# Editing a minibinder against a Pontibacillus DUF6944 protein

The target is a DUF6944 family repetitive protein from Pontibacillus, possibly a single domain of it.

Target sequence: MERETFGAWVVAIGTTLAALGNTPSLSLPSTLSKDLDVVGNVLQGTGSAFLADTEDAFTLNKLGNMIQATGNSTVVSGLLLPVEEQTRLSLLIKGNLLQALGSGTSLAEALSEEQTLLNLYIIYGDLLQMIGNSLQALAEGKELKGQNAQTLESIGNWIQAIGSYFSLYATQINHH

Starting binder sequence: KMSPDEEEELILLALGIILIVIALFVLDEIEELIKVDDDDDDDDDDEEEEKALKLIRRLKKLLIILKNQLEEMYRRIRRR

Predicted complex (target, then binder):
Amino acid sequence: MERETFGAWVVAIGTTLAALGNTPSLSLPSTLSKDLDVVGNVLQGTGSAFLADTEDAFTLNKLGNMIQATGNSTVVSGLLLPVEEQTRLSLLIKGNLLQALGSGTSLAEALSEEQTLLNLYIIYGDLLQMIGNSLQALAEGKELKGQNAQTLESIGNWIQAIGSYFSLYATQINHH
Amino acid sequence: KMSPDEEEELILLALGIILIVIALFVLDEIEELIKVDDDDDDDDDDEEEEKALKLIRRLKKLLIILKNQLEEMYRRIRRR
Repeated sequence: MERETFGAWVVAIGTTLAALGNTPSLSLPSTLSKDLDVVGNVLQGTGSAFLADTEDAFTLNKLGNMIQATGNSTVVSGLLLPVEEQTRLSLLIKGNLLQALGSGTSLAEALSEEQTLLNLYIIYGDLLQMIGNSLQALAEGKELKGQNAQTLESIGNWIQAIGSYFSLYATQINHH
Repeated sequence: KMSPDEEEELILLALGIILIVIALFVLDEIEELIKVDDDDDDDDDDEEEEKALKLIRRLKKLLIILKNQLEEMYRRIRRR
């Protein structure tokens, strides 16, 4: 129980830092915005990997967390590697789609279990994170086409962060 | 007819179904942005785009399955 809450806190801090780095109205220096995005995704990936490790058996939730960690690593690669903008955006799209797939995989396990109000919080956490990552991928796809999608990227990050706090709340209540 | 807890579950399930529809719409928009022309284009640059399209298609399949599951749960509670 304490291990799952710790992993969920690491993910939630990571999503919040990435969301702050992707909030244009804060007018942050570009280096700080990038650092927040990188550190945020590293924390998300580390937290997801830790959550996967808390599962004793190979479950869909374990797989979903492993896929999410892979997605976070892909995003970090896109942010840090000295590649052309098109390749960077492609890595970000793939990383965000992997995270969405990971959240959807965890959602599939939640739907296979007995439905309680607590389990619905798990479901909404996974849904919100999936939507948030999909919106980020959409924003990055628009950037590939030369459109400014900074606001959409930011909205996607904050929805993902909100979803991560739903998942965190679920770990603090006795659940399956 | 229905307890307050059952009403709350129906509302949450309906919201979940709406969120999945929104997610499917977003994925459709991403797919349109990434998709190359419908022509047969075998350019090597297409490998990266094909990987992204495969991910989108997997996500859409998963979301449709999840939507069907939520709809079935909604109908079971409604039927009671």

All structures and binding outcomes here are computed predictions, not measurements.

## Mutant 1: I34->E

With I34->E, affinity for the target will probably stay about where it is. The edit trades a hydrophobic side chain for an acidic one in binder helix 1. Neither version can be placed reliably on the target, so there are no contacts to compare, and I34 stays.

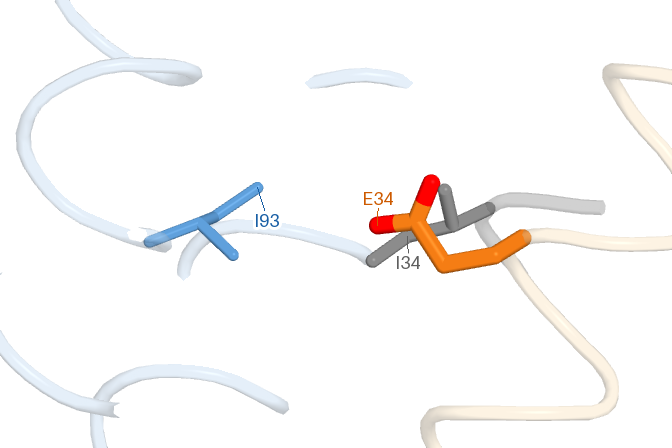
I34->E near target I93, with the old side chain in gray, the new one in orange and the target residue in blue. The close-ups each come from a single predicted structure, whose polar contacts are dashed; the text counts only contacts that most of the models share.

## Mutant 2: L70->M

The predicted affinity of the L70->M mutant, set against the starting design, comes out about even. Methionine keeps this position in binder helix 2 hydrophobic while adding flexibility. The binding mode remains uncertain, and the edit is dropped.

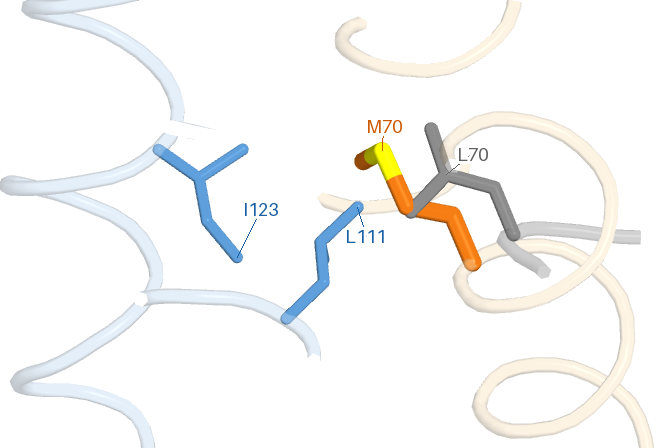
L70->M with target L111 and I123.

## Mutant 3: A23->Y

Computed against the starting design, A23->Y is essentially flat for binding. A large aromatic ring replaces a methyl group in binder helix 1, yet the binder still finds no convincing placement. A23 stays.

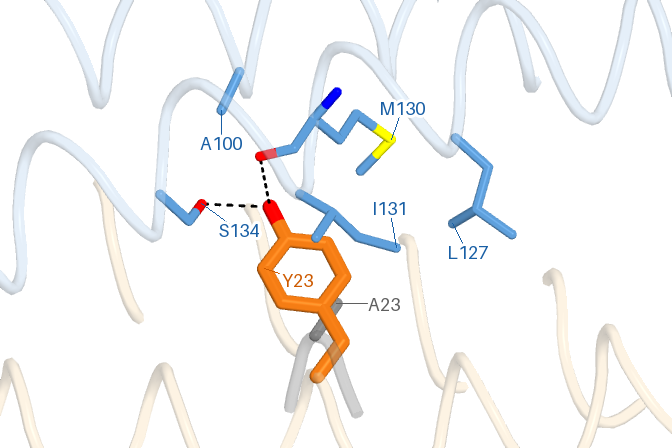
A23->Y among target A100, L127, M130, I131 and S134.

## Mutant 4: D37->I

With D37->I, the binder's predicted hold on the target tightens greatly. Where the starting design has no reliable placement, this mutant has one, with I37 of helix 1 grazing target I93 and L97.

Such light contact suggests that removing the charge may matter as much as adding the isoleucine, since a carboxylate is costly to shield from water beside hydrophobic residues. This becomes the best design so far.

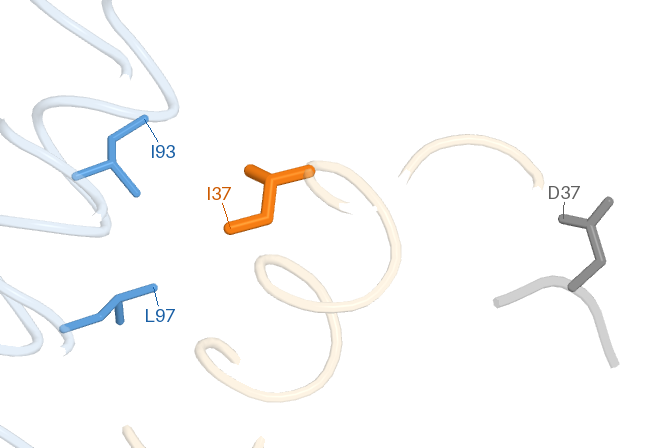
D37->I beside target I93 and L97, with the old binder laid onto the new pose.

## Mutant 5: L33->W

For the L33->W mutant, the predicted strength of binding shrinks sharply. In the best design so far, L33 of binder helix 1 rests against target A137 and L138. Tryptophan keeps A137 and reaches target I93 and G141, but gives up L138.

Binder V26 also gains contact with target L135. The broader reach apparently cannot replace the fit of leucine, and the edit is discarded.

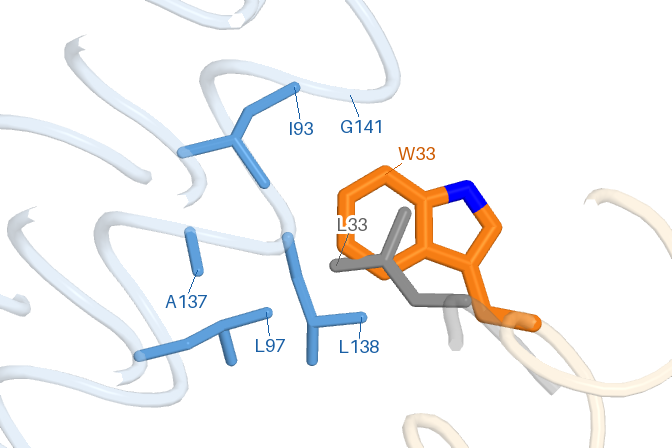
L33->W with target I93, L97, A137, L138 and G141.

## Mutant 6: I30->Y

Binding-wise, the I30->Y mutant is predicted to be impaired. I30, in binder helix 1, nestles among target L97, S134 and L138. Tyrosine instead lies against target L97 and A100 and hydrogen bonds to the L97 backbone.

Elsewhere, binder V26 picks up target I131, and binder L59 picks up target A108. Leaving S134 and L138 plausibly costs more than these additions return, so I30 stays.

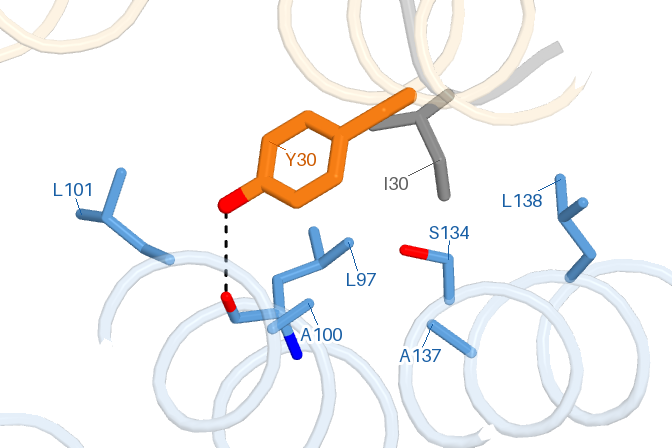
I30->Y with target L97, A100, L101, S134, A137 and L138.

## Mutant 7: V26->A

With V26->A, affinity for the target will probably decrease. V26 of binder helix 1 brushes target S134, L135 and L138, and the shorter alanine no longer reaches L135.

Binder L19 and L55 gain contact with target I131 and L101, respectively, while binder L70 loses target L120. Even light coverage by valine may be useful, although these other shifts blur the cause. V26 is retained.

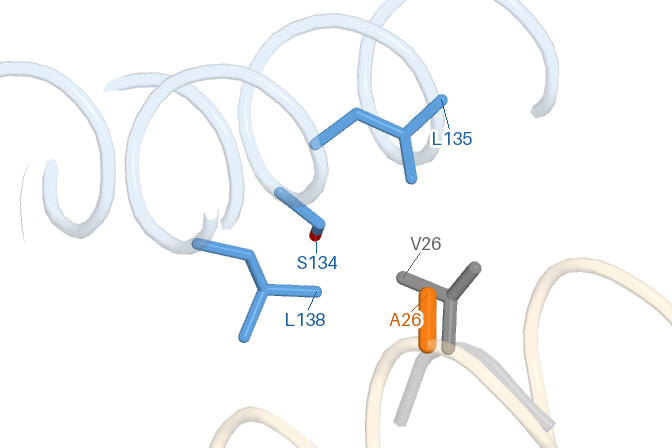
V26->A facing target S134, L135 and L138.

## Mutant 8: L33->T

The predicted affinity of the L33->T mutant comes out far behind that of the best design so far. The smaller, more polar threonine loses target A137 and only skims target L138.

Binder V26 gains target L135, but in helix 2, L59 and L70 part from target M130 and L120. Threonine seems too short to fill leucine's place, and it is not carried forward.

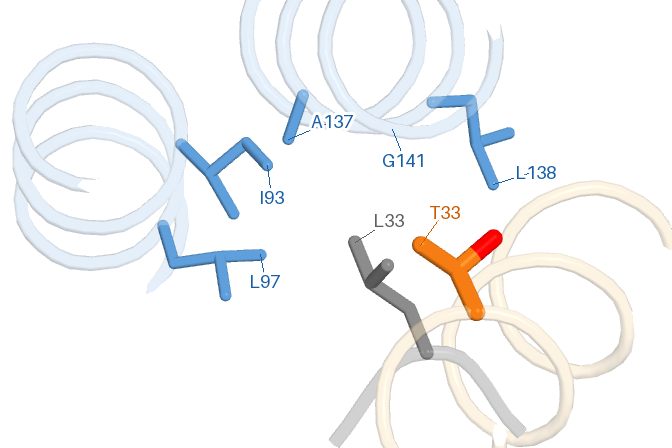
L33->T with target I93, L97, A137, L138 and G141.

## Mutant 9: L33->I

Computed against the best design so far, L33->I is strongly negative for binding. Isoleucine holds on to target L138 but not A137, and binder L59 and L70 again lose target M130 and L120.

Isoleucine matches leucine in size and is similarly hydrophobic, but it branches closer to the backbone. This points to shape as a requirement at binder position 33, which remains leucine.

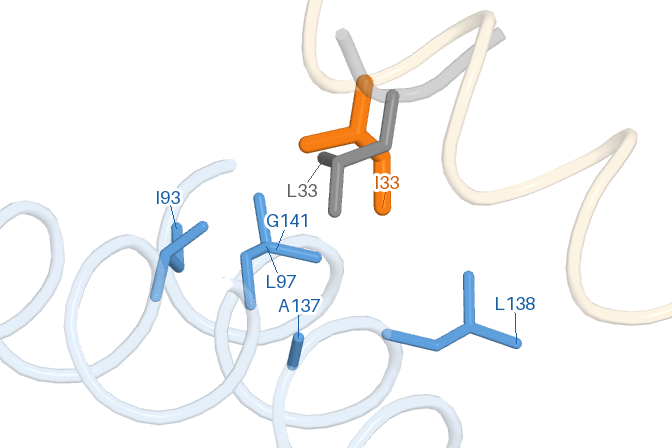
L33->I with target I93, L97, A137, L138 and G141.

## Mutant 10: L63->F

With L63->F, the binder's modelled hold on the target is about unchanged. L63, in binder helix 2, makes glancing contact with target L107, L111 and L127. Phenylalanine sits more fully against target L107, L127 and M130.

Meanwhile, binder L59 loses target M130 and binder L70 loses target L120, so gains and losses may cancel. The edit is not kept.

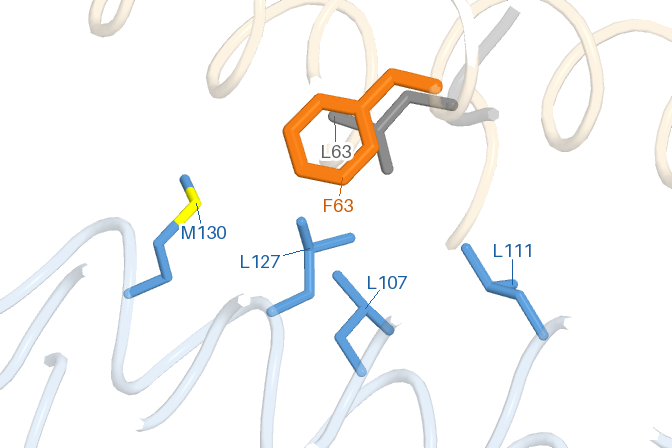
L63->F among target L107, L111, L127 and M130.

## Mutant 11: L33->Q

For the L33->Q mutant, the expected strength of binding shrinks. Glutamine stays against target L138 and replaces leucine's packing on target A137 with a hydrogen bond to that residue's backbone. Binder V26 gains target L135.

Unlike tryptophan, threonine and isoleucine, glutamine engages both of leucine's partners, which may explain its smaller penalty. Nonpolar contact with both still appears preferable, and L33 stays.

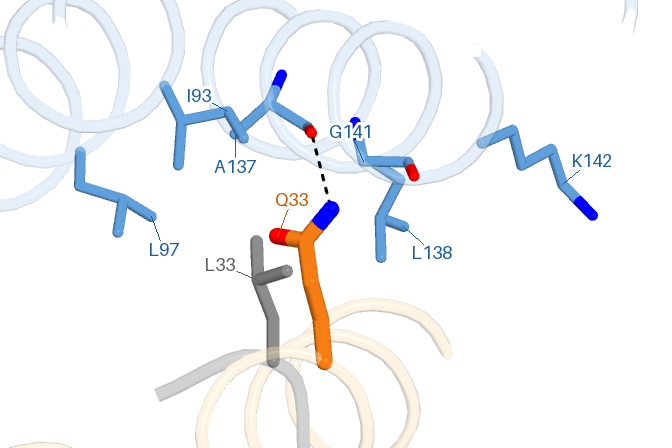
L33->Q with target I93, L97, A137, L138, G141 and K142.

## Mutant 12: D43->V

Binding-wise, the D43->V mutant is predicted to be improved. Position 43 lies in the binder's acidic loop between the helices, and neither side chain makes lasting contact with the target. In helix 1, however, L15 now meets target F166 and V26 settles against target L135.

Removing one charge from this run of aspartates might ease repulsion or alter the loop's shape, letting the helix seat better. The edit joins D37->I in the best design so far.

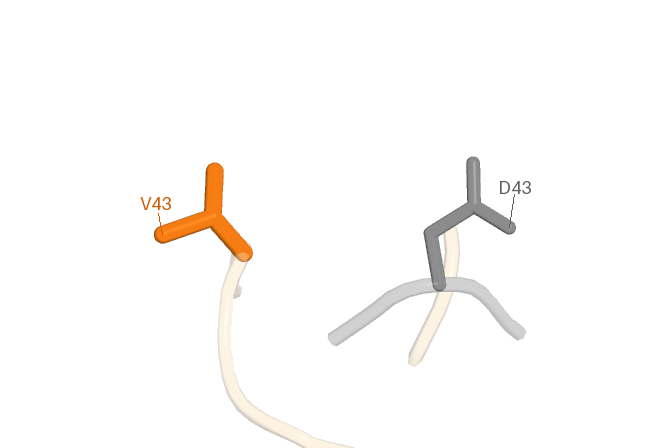
D43->V with the old binder laid onto the new pose and no target residue close enough to draw.

## Mutant 13: A52->S

With A52->S, affinity for the target will probably increase. The edit adds a hydroxyl group in binder helix 2, where neither alanine nor serine touches the target consistently. The contacts do not explain the gain. The edit is carried forward, making D37->I + D43->V + A52->S the best design so far.

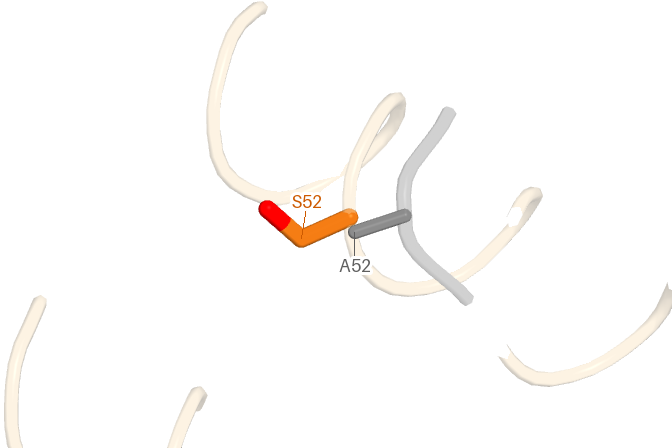
A52->S, with no target residue near enough to draw.

## Mutant 14: L27->N

The predicted affinity of the L27->N mutant, set against the best design so far, comes out far behind. L27 of binder helix 1 only just reaches target M130, and asparagine has no persistent target partner. Along the same helix, L12 loses target Y121, L15 loses target F166, and G16 loses its backbone hydrogen bond to target Y124.

New contacts from binder L63 to target M130 and from binder M73 to target Q115 do not compensate. Asparagine is polar and a poor helix former, so it may disturb the helix or its packing within the binder. L27 stays.

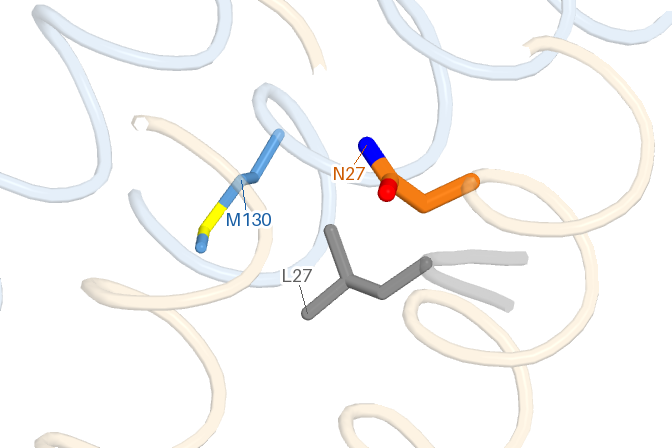
L27->N near target M130.

## Mutant 15: R76->F

Computed against the best design so far, R76->F is negative for binding. Neither residue, near the end of binder helix 2, holds a stable contact with the target. Even so, binder L15 loses target F166 and binder L19 loses target Y124. The cost may come from an indirect shift of helix 1, though the local contacts offer no mechanism. The edit is dropped.

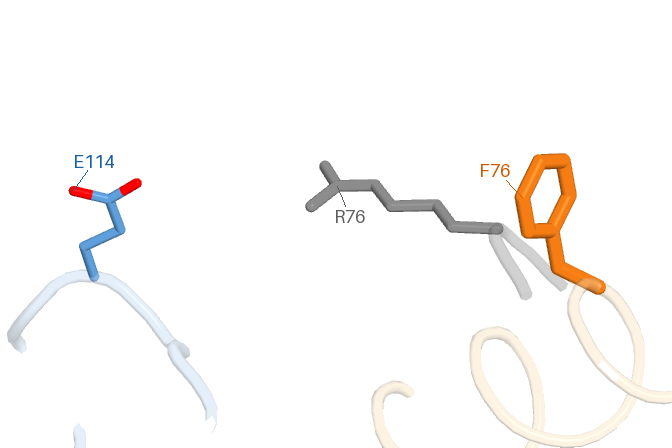
R76->F near target E114.

## The final design and what the target wants

The best design overall is D37->I + D43->V + A52->S, predicted to bind far better than the start and modelled with a confident interface.

Final binder sequence: KMSPDEEEELILLALGIILIVIALFVLDEIEELIKVIDDDDDVDDDEEEEKSLKLIRRLKKLLIILKNQLEEMYRRIRRR

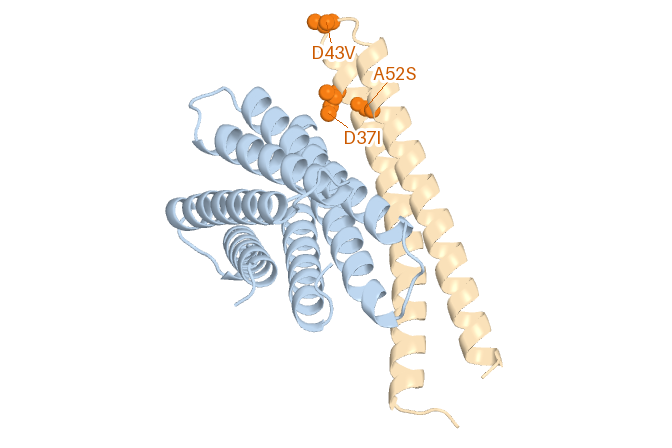
The whole final complex, with the target in pale blue, the binder in pale orange and the side chains that differ from the start as orange spheres.

The predictions favor two binder helices that present a long, mostly aliphatic face to the target's hydrophobic helices. Early in helix 1, binder L12, L15 and L19 gather around target Y124, while binder I22 and A23 cover target I131. Hydrogen bonds run from binder E8 to target Y121, and from the backbone of binder L12 and G16 to target Y124.

Further along, the predictions favor valine over alanine at binder position 26 and isoleucine over tyrosine at 30. Position 33 does best with leucine, which spans target A137 and L138. Position 37, beside target I93, does far better with isoleucine than with aspartate.

On helix 2, binder L55, L59, L62, L66, L70 and M73 cover a strip that includes target L101, M130, L111 and L120, and binder Q69 hydrogen bonds to the backbone of target L111. Extra bulk at binder position 63 brings no predicted benefit.

Away from direct contact, the predictions favor binder V43, S52 and R76. They disfavor asparagine in place of binder L27, phenylalanine at 76, and trading well-fitted aliphatic side chains at 30 or 33 for larger rings or new hydrogen bonds.